# Side-chain swaps in a minibinder against a thiosulfate:glutathione sulfurtransferase-like protein

Target, from Percomorphaceae (possibly a single domain of the protein): MMLSSVLARNFCQVSAVLRRTTFESACRTITTSSPKYGDNEVTYLQLKTMLSKHDIQLFDVRNPDEYQAGHISDAVNIPLGKLEESLKLSPEHFEQKFKVKAPGKDDDNIVFQCKSGNRSLKALGIAYQLGFSRARHYKGGYTEWVEKKGK

Starting minibinder, 87 residues: QSPSERAMEIMRIIAAYLAEKKIDKVVEVIAENFGGFENPPLIMYLYGKDLKEQMEYYGLSIEELKEKVKKKNPKVYKLLKIFLGPD

Computed backbone of the complex, before any changes:
């Protein structure tokens, strides 16, 4: 439709400009020191070590019913759909809501985890955009954790 | 060229091909470049929503894009499946 094409192009340009400006602003933080694909993972053994030393801030981004059915010890449940708003909370409000200290932007022990690594990879995108540049994720997820328990 | 300038240039190229509805060119650019981004989760978080909206606006199939990228670059396909799939 010729009329539809003109109106649609104008609408798309406005939306693209707004997203492009946000994209360009955040994109300027990408440097040669930024994590590459795969460099932001925690293995099963690394996760076990971090848990045994109590040197981890572990966030389970699965739905609450998944978390209640079984979860990694010491994991705090922040469902993926609520992660951005939760990480934007003041430290005081975060601690009040989740009963743990809020993660710091420079912390190197922030780990996101889900069932099989997909949702936790999305969580990294959210966290990086918010400035948690050293966050990692447990790619194997709860599925791997259960499979390897006691190994 | 800085990593951020490269990412922005690639996205502008994709936007131009999308506006021309040249899906095979979009596939080629994505398959050749997305695996080499510094910080792919950040890039895909920021850009994935915009790409989905542009594809829908121009009536282009996200599933066709994924299928064609899968044939060219399976690692990049995994990123698309995760970030352009259902939540």
């Amino acid at each position: 439709m010729m009329l539809s094409s003109v109106l649609a192009r104008n609408f798309c340009q406005v939306s693209a400009v707004l997203r492009r400006t946000t994209f360009e602003s955040a994109c300027r933080t990408i440097t040669t020191s930024s994590p590459k694909y795969g460099d932001n993972e925690v293995t099963y053994l690394q996760l076990k070590t971090m848990l045994s030393k109590h040197d981890i801030q572990l966030f389970d981004v699965r739905n609450p019913d998944e978390y209640q059915a079984g979860h990694i010890s010491d994991a705090v449940n922040i469902p993926l759909g609520k992660l951005e708003e939760s990480l934007k909370l003041s430290p005081e409000h975060f601690e009040q809501k989740f009963k743990v200290k809020a993660p710091g932007k420079d912390d190197d022990n922030i780990v996101f985890q889900c069932k099989s690594g997909n949702r936790s990879l999305k969580a990294l995108g959210i966290a990086y955009q918010l400035g948690f540049s050293r966050a990692r994720h447990y790619k194997g997820g709860y599925t791997e954790w259960v499979e390897k328990k006691g190994k | 060229q800085s990593p951020s300038e490269r990412a922005m240039e690639i996205m502008r190229i994709i936007a131009a091909y999308l506006a021309e509805k040249k899906i095979d060119k979009v596939v080629e650019v994505i398959a050749e470049n997305f695996g080499g981004f510094e910080n792919p989760p950040l890039i895909m978080y920021l850009y994935g929503k915009d790409l989905k909206e542009q594809m829908e606006y121009y009536g282009l199939s996200i599933e066709e894009l994924k299928e064609k990228v899968k044939k060219k670059n399976p690692k990049v396909y995994k990123l698309l499946k995760i970030f352009l799939g259902p939540d």

The site had two largely helical parts. One ran from target Cys12 to Ile30, with Phe23 and Cys27 lying among the charged Arg19, Arg20, Glu24 and Arg28. The other ran from Asn118 to Gln129 and included Leu121, Lys122, Leu124 and Tyr128. The binder's first helix lay against the former, its fifth met the latter, and its third spanned both. Every structure here was computed, and every statement about binding was inferred from those models without any measurement.

## Round 1: p.Glu32Lys/p.Pro40Tyr/p.Gln54Arg

Together, these swaps were predicted to boost binding over the starting design, and they became the running best. Binder Gln54 had made no lasting contact, whereas the longer Arg54 rested against target Arg20. Position 32 stayed off the interface, and Tyr40 gave up the contact Pro40 had with target Tyr37. Elsewhere, binder Asp50 met target Phe23, and binder Asn39 left target Tyr128. The gain could not be assigned to any one swap.

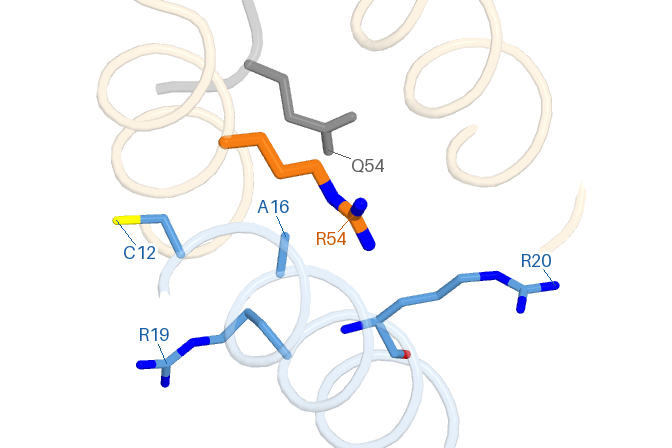
The p.Gln54Arg swap near target Ala16, Arg19 and Arg20, with the old side chain gray, the new one orange and target residues blue. Only one of the repeated predictions is pictured each time, with dashes for its possible hydrogen bonds; only those that persist from model to model count as bonds in the text.

## Round 2: p.Asp50Glu

The modelled interaction got stronger with Glu50, which was carried forward. Both acids lay against target Phe23 from the binder's third helix. Glutamate's extra methylene may have given it better reach, consistent with the salt bridge to target Arg19 seen in later models. It also suits a helix better than aspartate does.

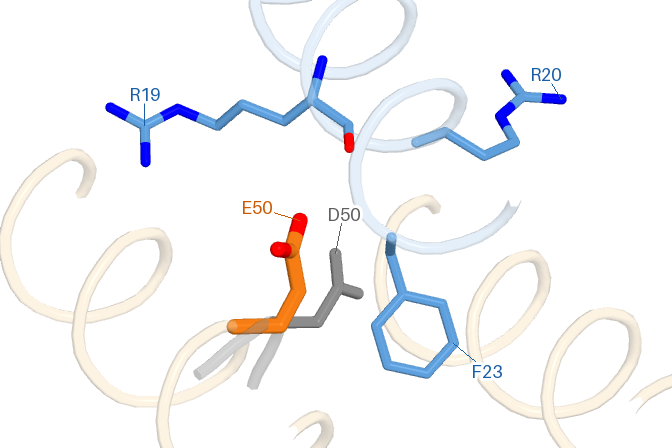
The p.Asp50Glu swap with target Arg19, Arg20 and Phe23.

## Round 3: p.Ile82Arg

Arginine at position 82 was predicted to diminish binding sharply, so the running best stood. Ile82, in the binder's fifth helix, had sat against target Asn118, but the variant could not be placed reliably. A long, positive side chain probably fitted poorly here, with target Arg119 and Lys122 close by.

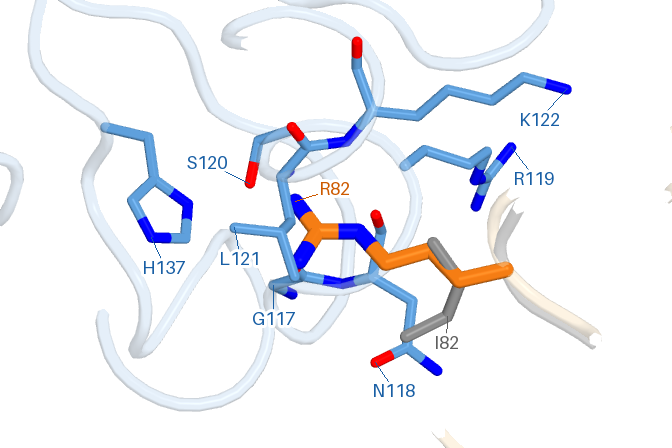
The p.Ile82Arg variant laid onto the earlier pose, near target Asn118, Arg119, Leu121 and Lys122.

## Round 4: p.Tyr45Ile

This variant was predicted to bind much more weakly and was dropped. From the third helix, binder Tyr45 had covered target Lys122, Gly125, Ile126 and Gln129 and hydrogen-bonded to Glu84. No dependable binding arrangement emerged with isoleucine. A glycine leaves room on a helix surface for a flat ring, and the shorter, branched side chain presumably could not cover that space or replace the hydroxyl.

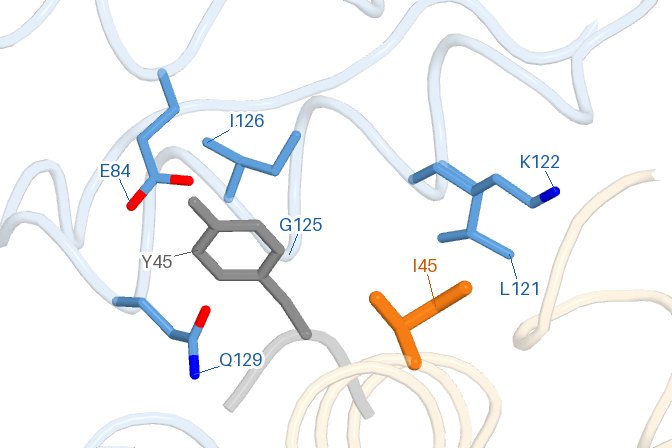
The p.Tyr45Ile swap with target Glu84, Lys122, Gly125, Ile126 and Gln129.

## Round 5: p.Leu46Pro

With Pro46, the modelled interaction got far weaker, and the swap was discarded. Binder Leu46 had made hydrophobic contact with target Phe23 and Ala26, while the variant's placement was uncertain. Proline likely lost leucine's fit and, lacking a backbone NH, may also have distorted the third helix.

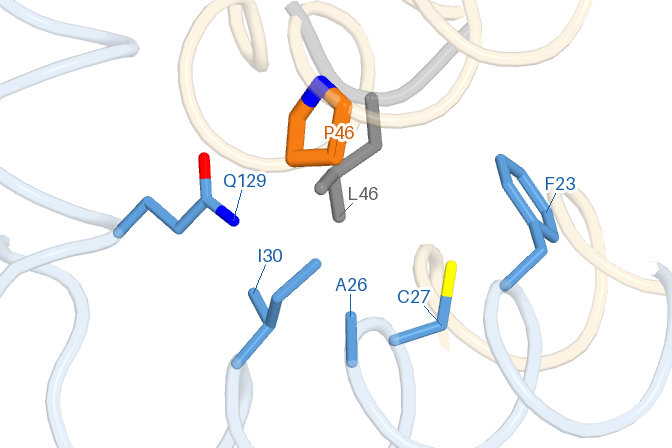
The p.Leu46Pro variant laid onto the earlier pose, near target Phe23, Ala26, Cys27 and Ile30.

## Round 6: p.Pro41Glu

Glu41 was predicted to diminish binding greatly and was not kept. Pro41, at the start of the binder's third helix, had nestled against target Leu121, Leu124 and Tyr128. The variant yielded no trustworthy complex. Proline's compact ring seemed well matched to this nonpolar patch, where a carboxylate would be costly to bury.

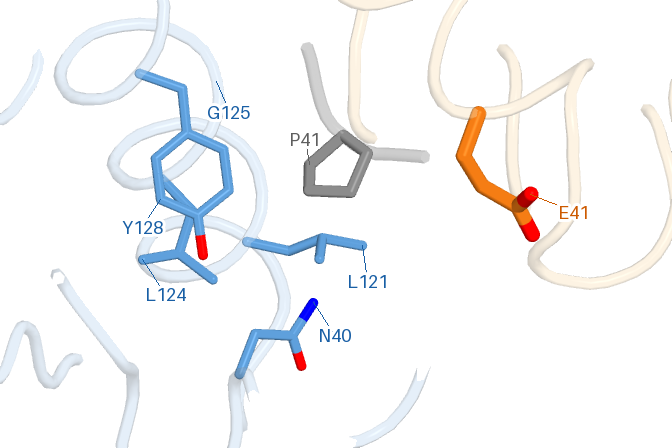
The p.Pro41Glu variant laid onto the earlier pose, near target Leu121, Leu124 and Tyr128.

## Round 7: p.Gly85Asp

The Asp85 variant was predicted to bind more tightly and became the running best. This residue, in the binder's terminal loop, made a backbone hydrogen bond to target Lys122 both before and after, so the contacts did not explain the gain. Aspartate may have restrained the loop or added helpful negative charge in the lysine's general vicinity.

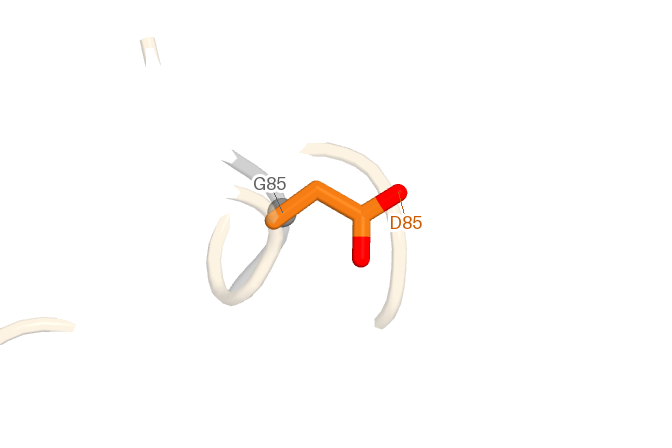
The p.Gly85Asp swap, with no target residue close enough to be drawn.

## Round 8: p.Pro41Arg

Arginine at position 41 was predicted to bind far more weakly, leaving proline in place. The contacts of binder Pro41 with target Leu121, Leu124 and Tyr128 again gave way to an unreliable placement. Since both charges had fared alike, the likely problem was a longer, polar side chain in a tight nonpolar spot.

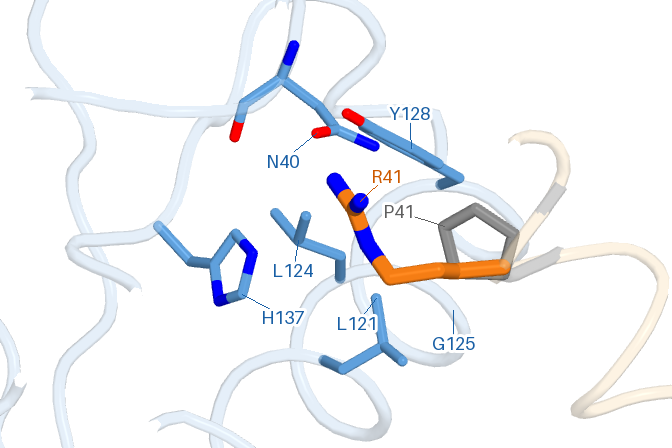
The p.Pro41Arg variant laid onto the earlier pose, near target Leu121, Leu124, Gly125 and Tyr128.

## Round 9: p.Phe83Tyr

Predicted binding stayed about the same with Tyr83, and the running best kept phenylalanine. In the binder's fifth helix, Phe83 had touched target Leu121 and Lys122, while Tyr83 kept only Lys122. Either ring could apparently lie along the lysine's aliphatic stem, and the hydroxyl found no partner on the target.

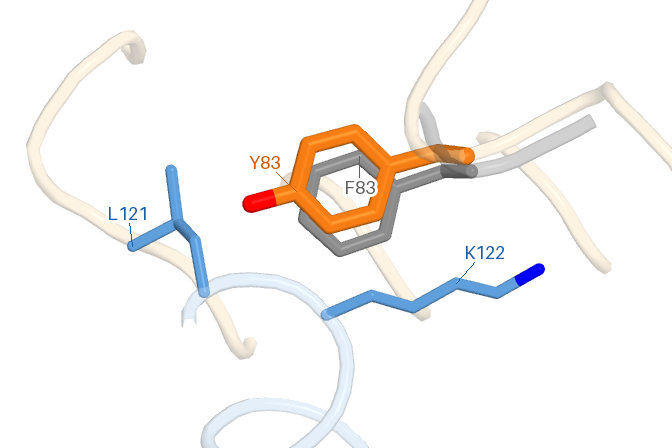
The p.Phe83Tyr swap with target Leu121 and Lys122.

## Round 10: p.Pro41Ile

The modelled interaction got much weaker with Ile41, which was set aside. No credible complex replaced the one in which binder Pro41 met target Leu121, Leu124 and Tyr128. Hydrophobicity alone was therefore not enough. The position seemed to need proline's small shape, its constraint on the backbone, or both.

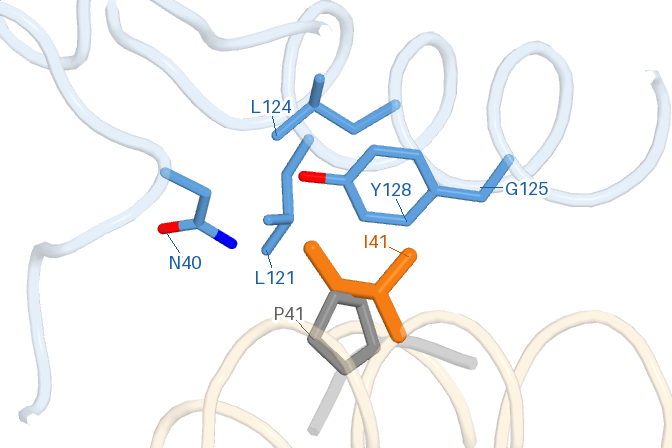
The p.Pro41Ile swap with target Leu121, Leu124, Gly125 and Tyr128.

## Round 11: p.Ile82Tyr

Tyr82 was predicted to diminish binding severely, so isoleucine stayed. Binder Ile82 had rested on target Asn118, and the tyrosine variant could not be positioned with confidence. A neutral ring had now fared as arginine did, which pointed to limited room more than to charge alone.

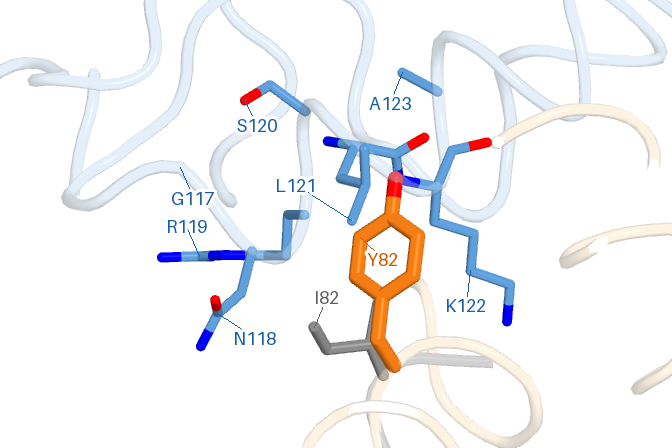
The p.Ile82Tyr variant laid onto the earlier pose, near target Asn118, Leu121 and Lys122.

## Round 12: p.Leu46Phe

The Phe46 variant was predicted to bind much more weakly and was not retained. It kept leucine's contacts with target Phe23 and Ala26 and also reached Gln129, while binder Arg12 no longer sat near the like-charged target Arg28. Neither change explained the loss. The ring may have been too bulky for a space that leucine fitted closely.

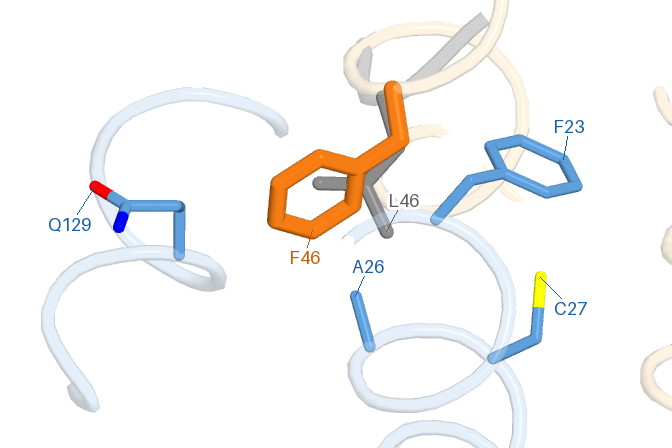
The p.Leu46Phe swap with target Phe23, Ala26, Cys27 and Gln129.

## Round 13: p.Lys52Glu

Reversing this charge left the modelled interaction essentially unchanged, and Lys52 remained. On the binder's third helix, it had sat close to target Lys122, a potentially repulsive pairing. Glu52 removed that pairing but formed no stable contact, and binder Tyr45 lost touch with Lys122. The repulsion was perhaps minor, or its relief was offset.

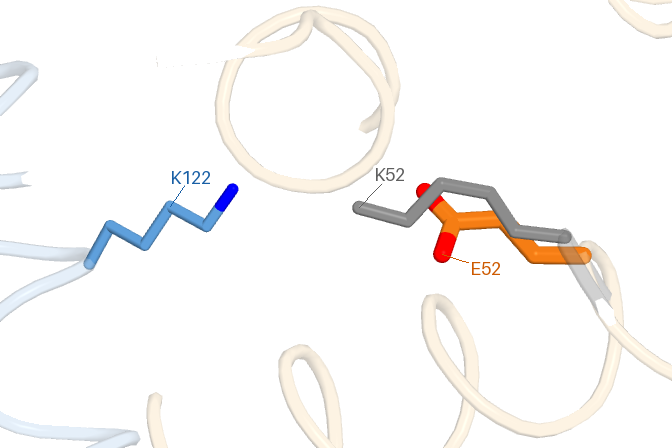
The p.Lys52Glu swap with target Lys122.

## Round 14: p.Arg54Trp

Trp54 was predicted to bind about as well as the running best and was not adopted. Binder Arg54 had hydrogen-bonded to the backbone of target Ala16 and leaned on Arg20. Tryptophan lay against Ala16 and Arg19 instead. This part of the third helix apparently tolerated trading a polar contact for ring packing.

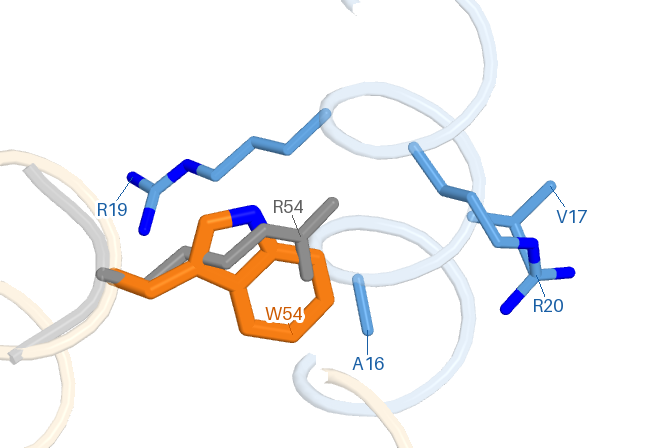
The p.Arg54Trp swap with target Ala16, Arg19 and Arg20.

## Round 15: p.Tyr40Lys

Lysine at position 40 was predicted to boost binding, giving a new running best. In the loop before the binder's third helix, Tyr40 had no persistent target contact, and Lys40 only grazed target Pro35. So faint a contact hardly accounted for the gain. A flexible, polar side chain may simply have suited the loop better than an unpartnered ring.

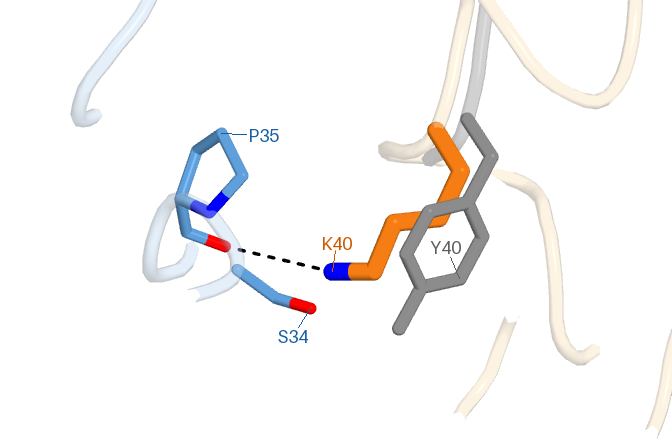
The p.Tyr40Lys swap with target Ser34 and Pro35.

## Round 16: p.Pro41Trp

Tryptophan made the modelled interaction far weaker and was discarded. The binder shifted, and position 41 left target Leu121, Leu124 and Tyr128 to lie against Cys27 and Ile30 and hydrogen-bond to Thr31. Binder Ser4 moved from target Ile30 to Thr31, while binder Leu42 lost target Gln129 and binder Ile43 lost target Ile30. The large ring presumably could not occupy proline's place, and the new contacts did not compensate.

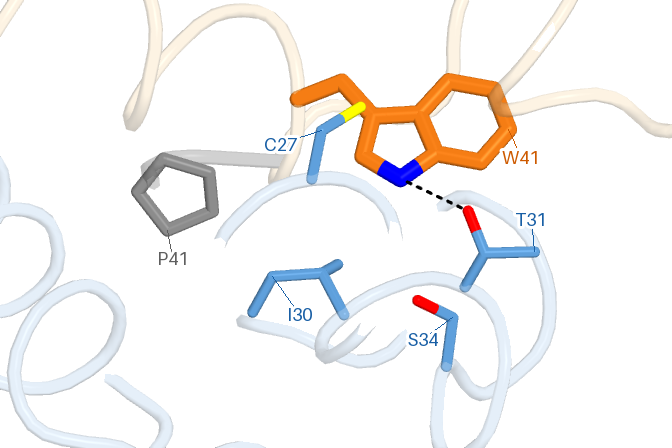
The p.Pro41Trp swap, with the old binder laid onto the new pose, near target Cys27, Ile30 and Thr31.

## Round 17: p.Pro3Glu/p.Leu42His/p.Asp87Gln

This combination was predicted to diminish binding heavily, and none of it was kept. Binder position 3 stayed clear of the target. His42 retained leucine's contacts with target Ile30 and Tyr128 but exchanged Gln129 for Ser34. At the binder's C-terminus, Gln87 lost the salt bridge to target Lys122 and only brushed Leu80 and Gly81, where Asp87 had packed. Binder Ser4 and Ile43 also left target Ile30, and binder Tyr45 left target Lys122. Added polarity at 42 and lost charge at 87 were both plausible causes, but neither was tested alone.

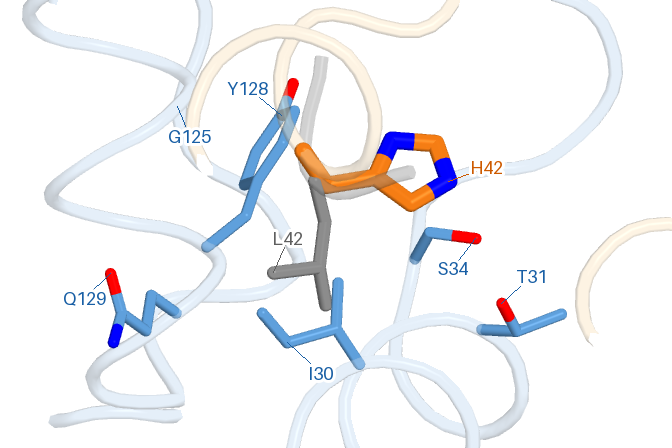
The p.Leu42His swap with target Ile30, Ser34, Tyr128 and Gln129.

## Round 18: p.Leu42Val/p.Leu46Ile/p.Ile82Val

Together, these swaps were predicted to bind much more weakly, so the running best held. Binder Val42 kept target Ile30 and Tyr128 but lost Gln129. Ile46 still met target Phe23 and Ala26, and Val82 added target Leu121 to Asn118. Binder Ser4 and Asp87 lost target Ile30 and Gly81, respectively. Smaller or differently branched side chains may have loosened the fit despite similar contacts, though no single swap could be blamed.

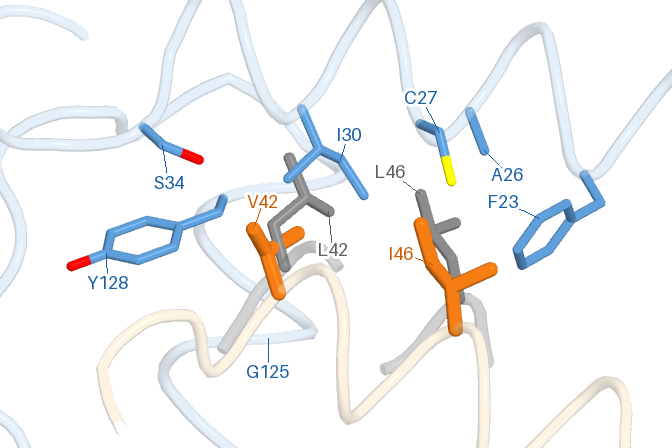
The p.Leu42Val/p.Leu46Ile swaps with target Phe23, Ala26, Ile30 and Tyr128.

## Round 19: p.Glu53Lys

Predicted binding hardly changed with Lys53, and glutamate was retained. Binder Glu53 had hydrogen-bonded to target Ser15 and both packed against and salt-bridged Arg19, whereas lysine merely skimmed Thr22. Binder Glu50 also stopped packing against target Arg19. New contacts may have compensated, as binder Lys49 hydrogen-bonded to target Gln129 and binder Arg54 reached target Leu18.

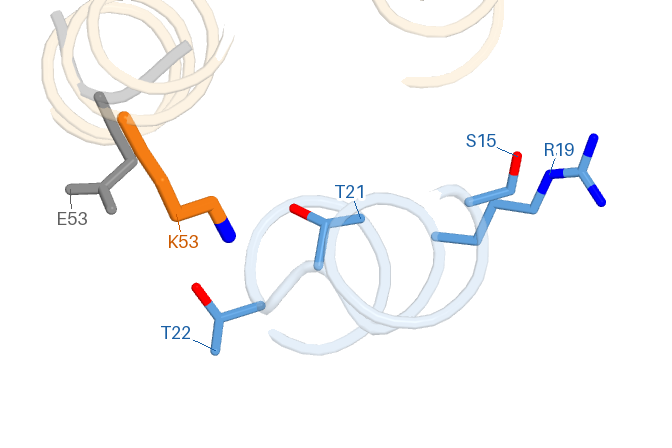
The p.Glu53Lys swap with target Ser15, Arg19 and Thr22.

## The resulting design: p.Glu32Lys/p.Pro40Lys/p.Asp50Glu/p.Gln54Arg/p.Gly85Asp

The best design overall came from round 15. It was predicted to bind far more tightly than the start, and its interface was modelled with confidence.

Final minibinder: QSPSERAMEIMRIIAAYLAEKKIDKVVEVIAKNFGGFENKPLIMYLYGKELKERMEYYGLSIEELKEKVKKKNPKVYKLLKIFLDPD

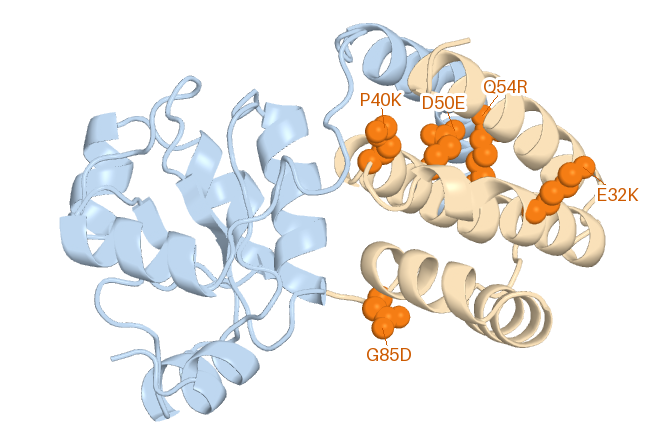
The whole final complex, with the target pale blue, the binder pale orange and the side chains that differ from the start as orange spheres.

## What the predictions favored at this site

The predictions favored a closely fitted, mostly nonpolar core. Its main binder positions were a compact proline at 41 against target Leu121, Leu124 and Tyr128, a tyrosine at 45 over target Gly125 and Ile126, a leucine at 46 against target Phe23 and Ala26, and an isoleucine at 82 beside target Asn118. Leu42, between target Ile30 and Tyr128, and Asp87, paired with target Lys122, also looked worth keeping, although they were changed only in combinations. The first helix's Ser4, Met8, Met11 and Arg12 met the target from Phe23 to Ile30 but were never varied.

Around that core, the models preferred binder glutamate at 50 near target Arg19 and Phe23, lysine over tyrosine at 40, and aspartate at 85. Position 83 accepted either aromatic tried, and 52, 53 and 54 tolerated substantial changes without benefit. The predictions argued against replacing Pro41, putting isoleucine at 45, enlarging 46 or 82, and placing proline at 46. Even swaps that preserved hydrophobicity could be costly in this core.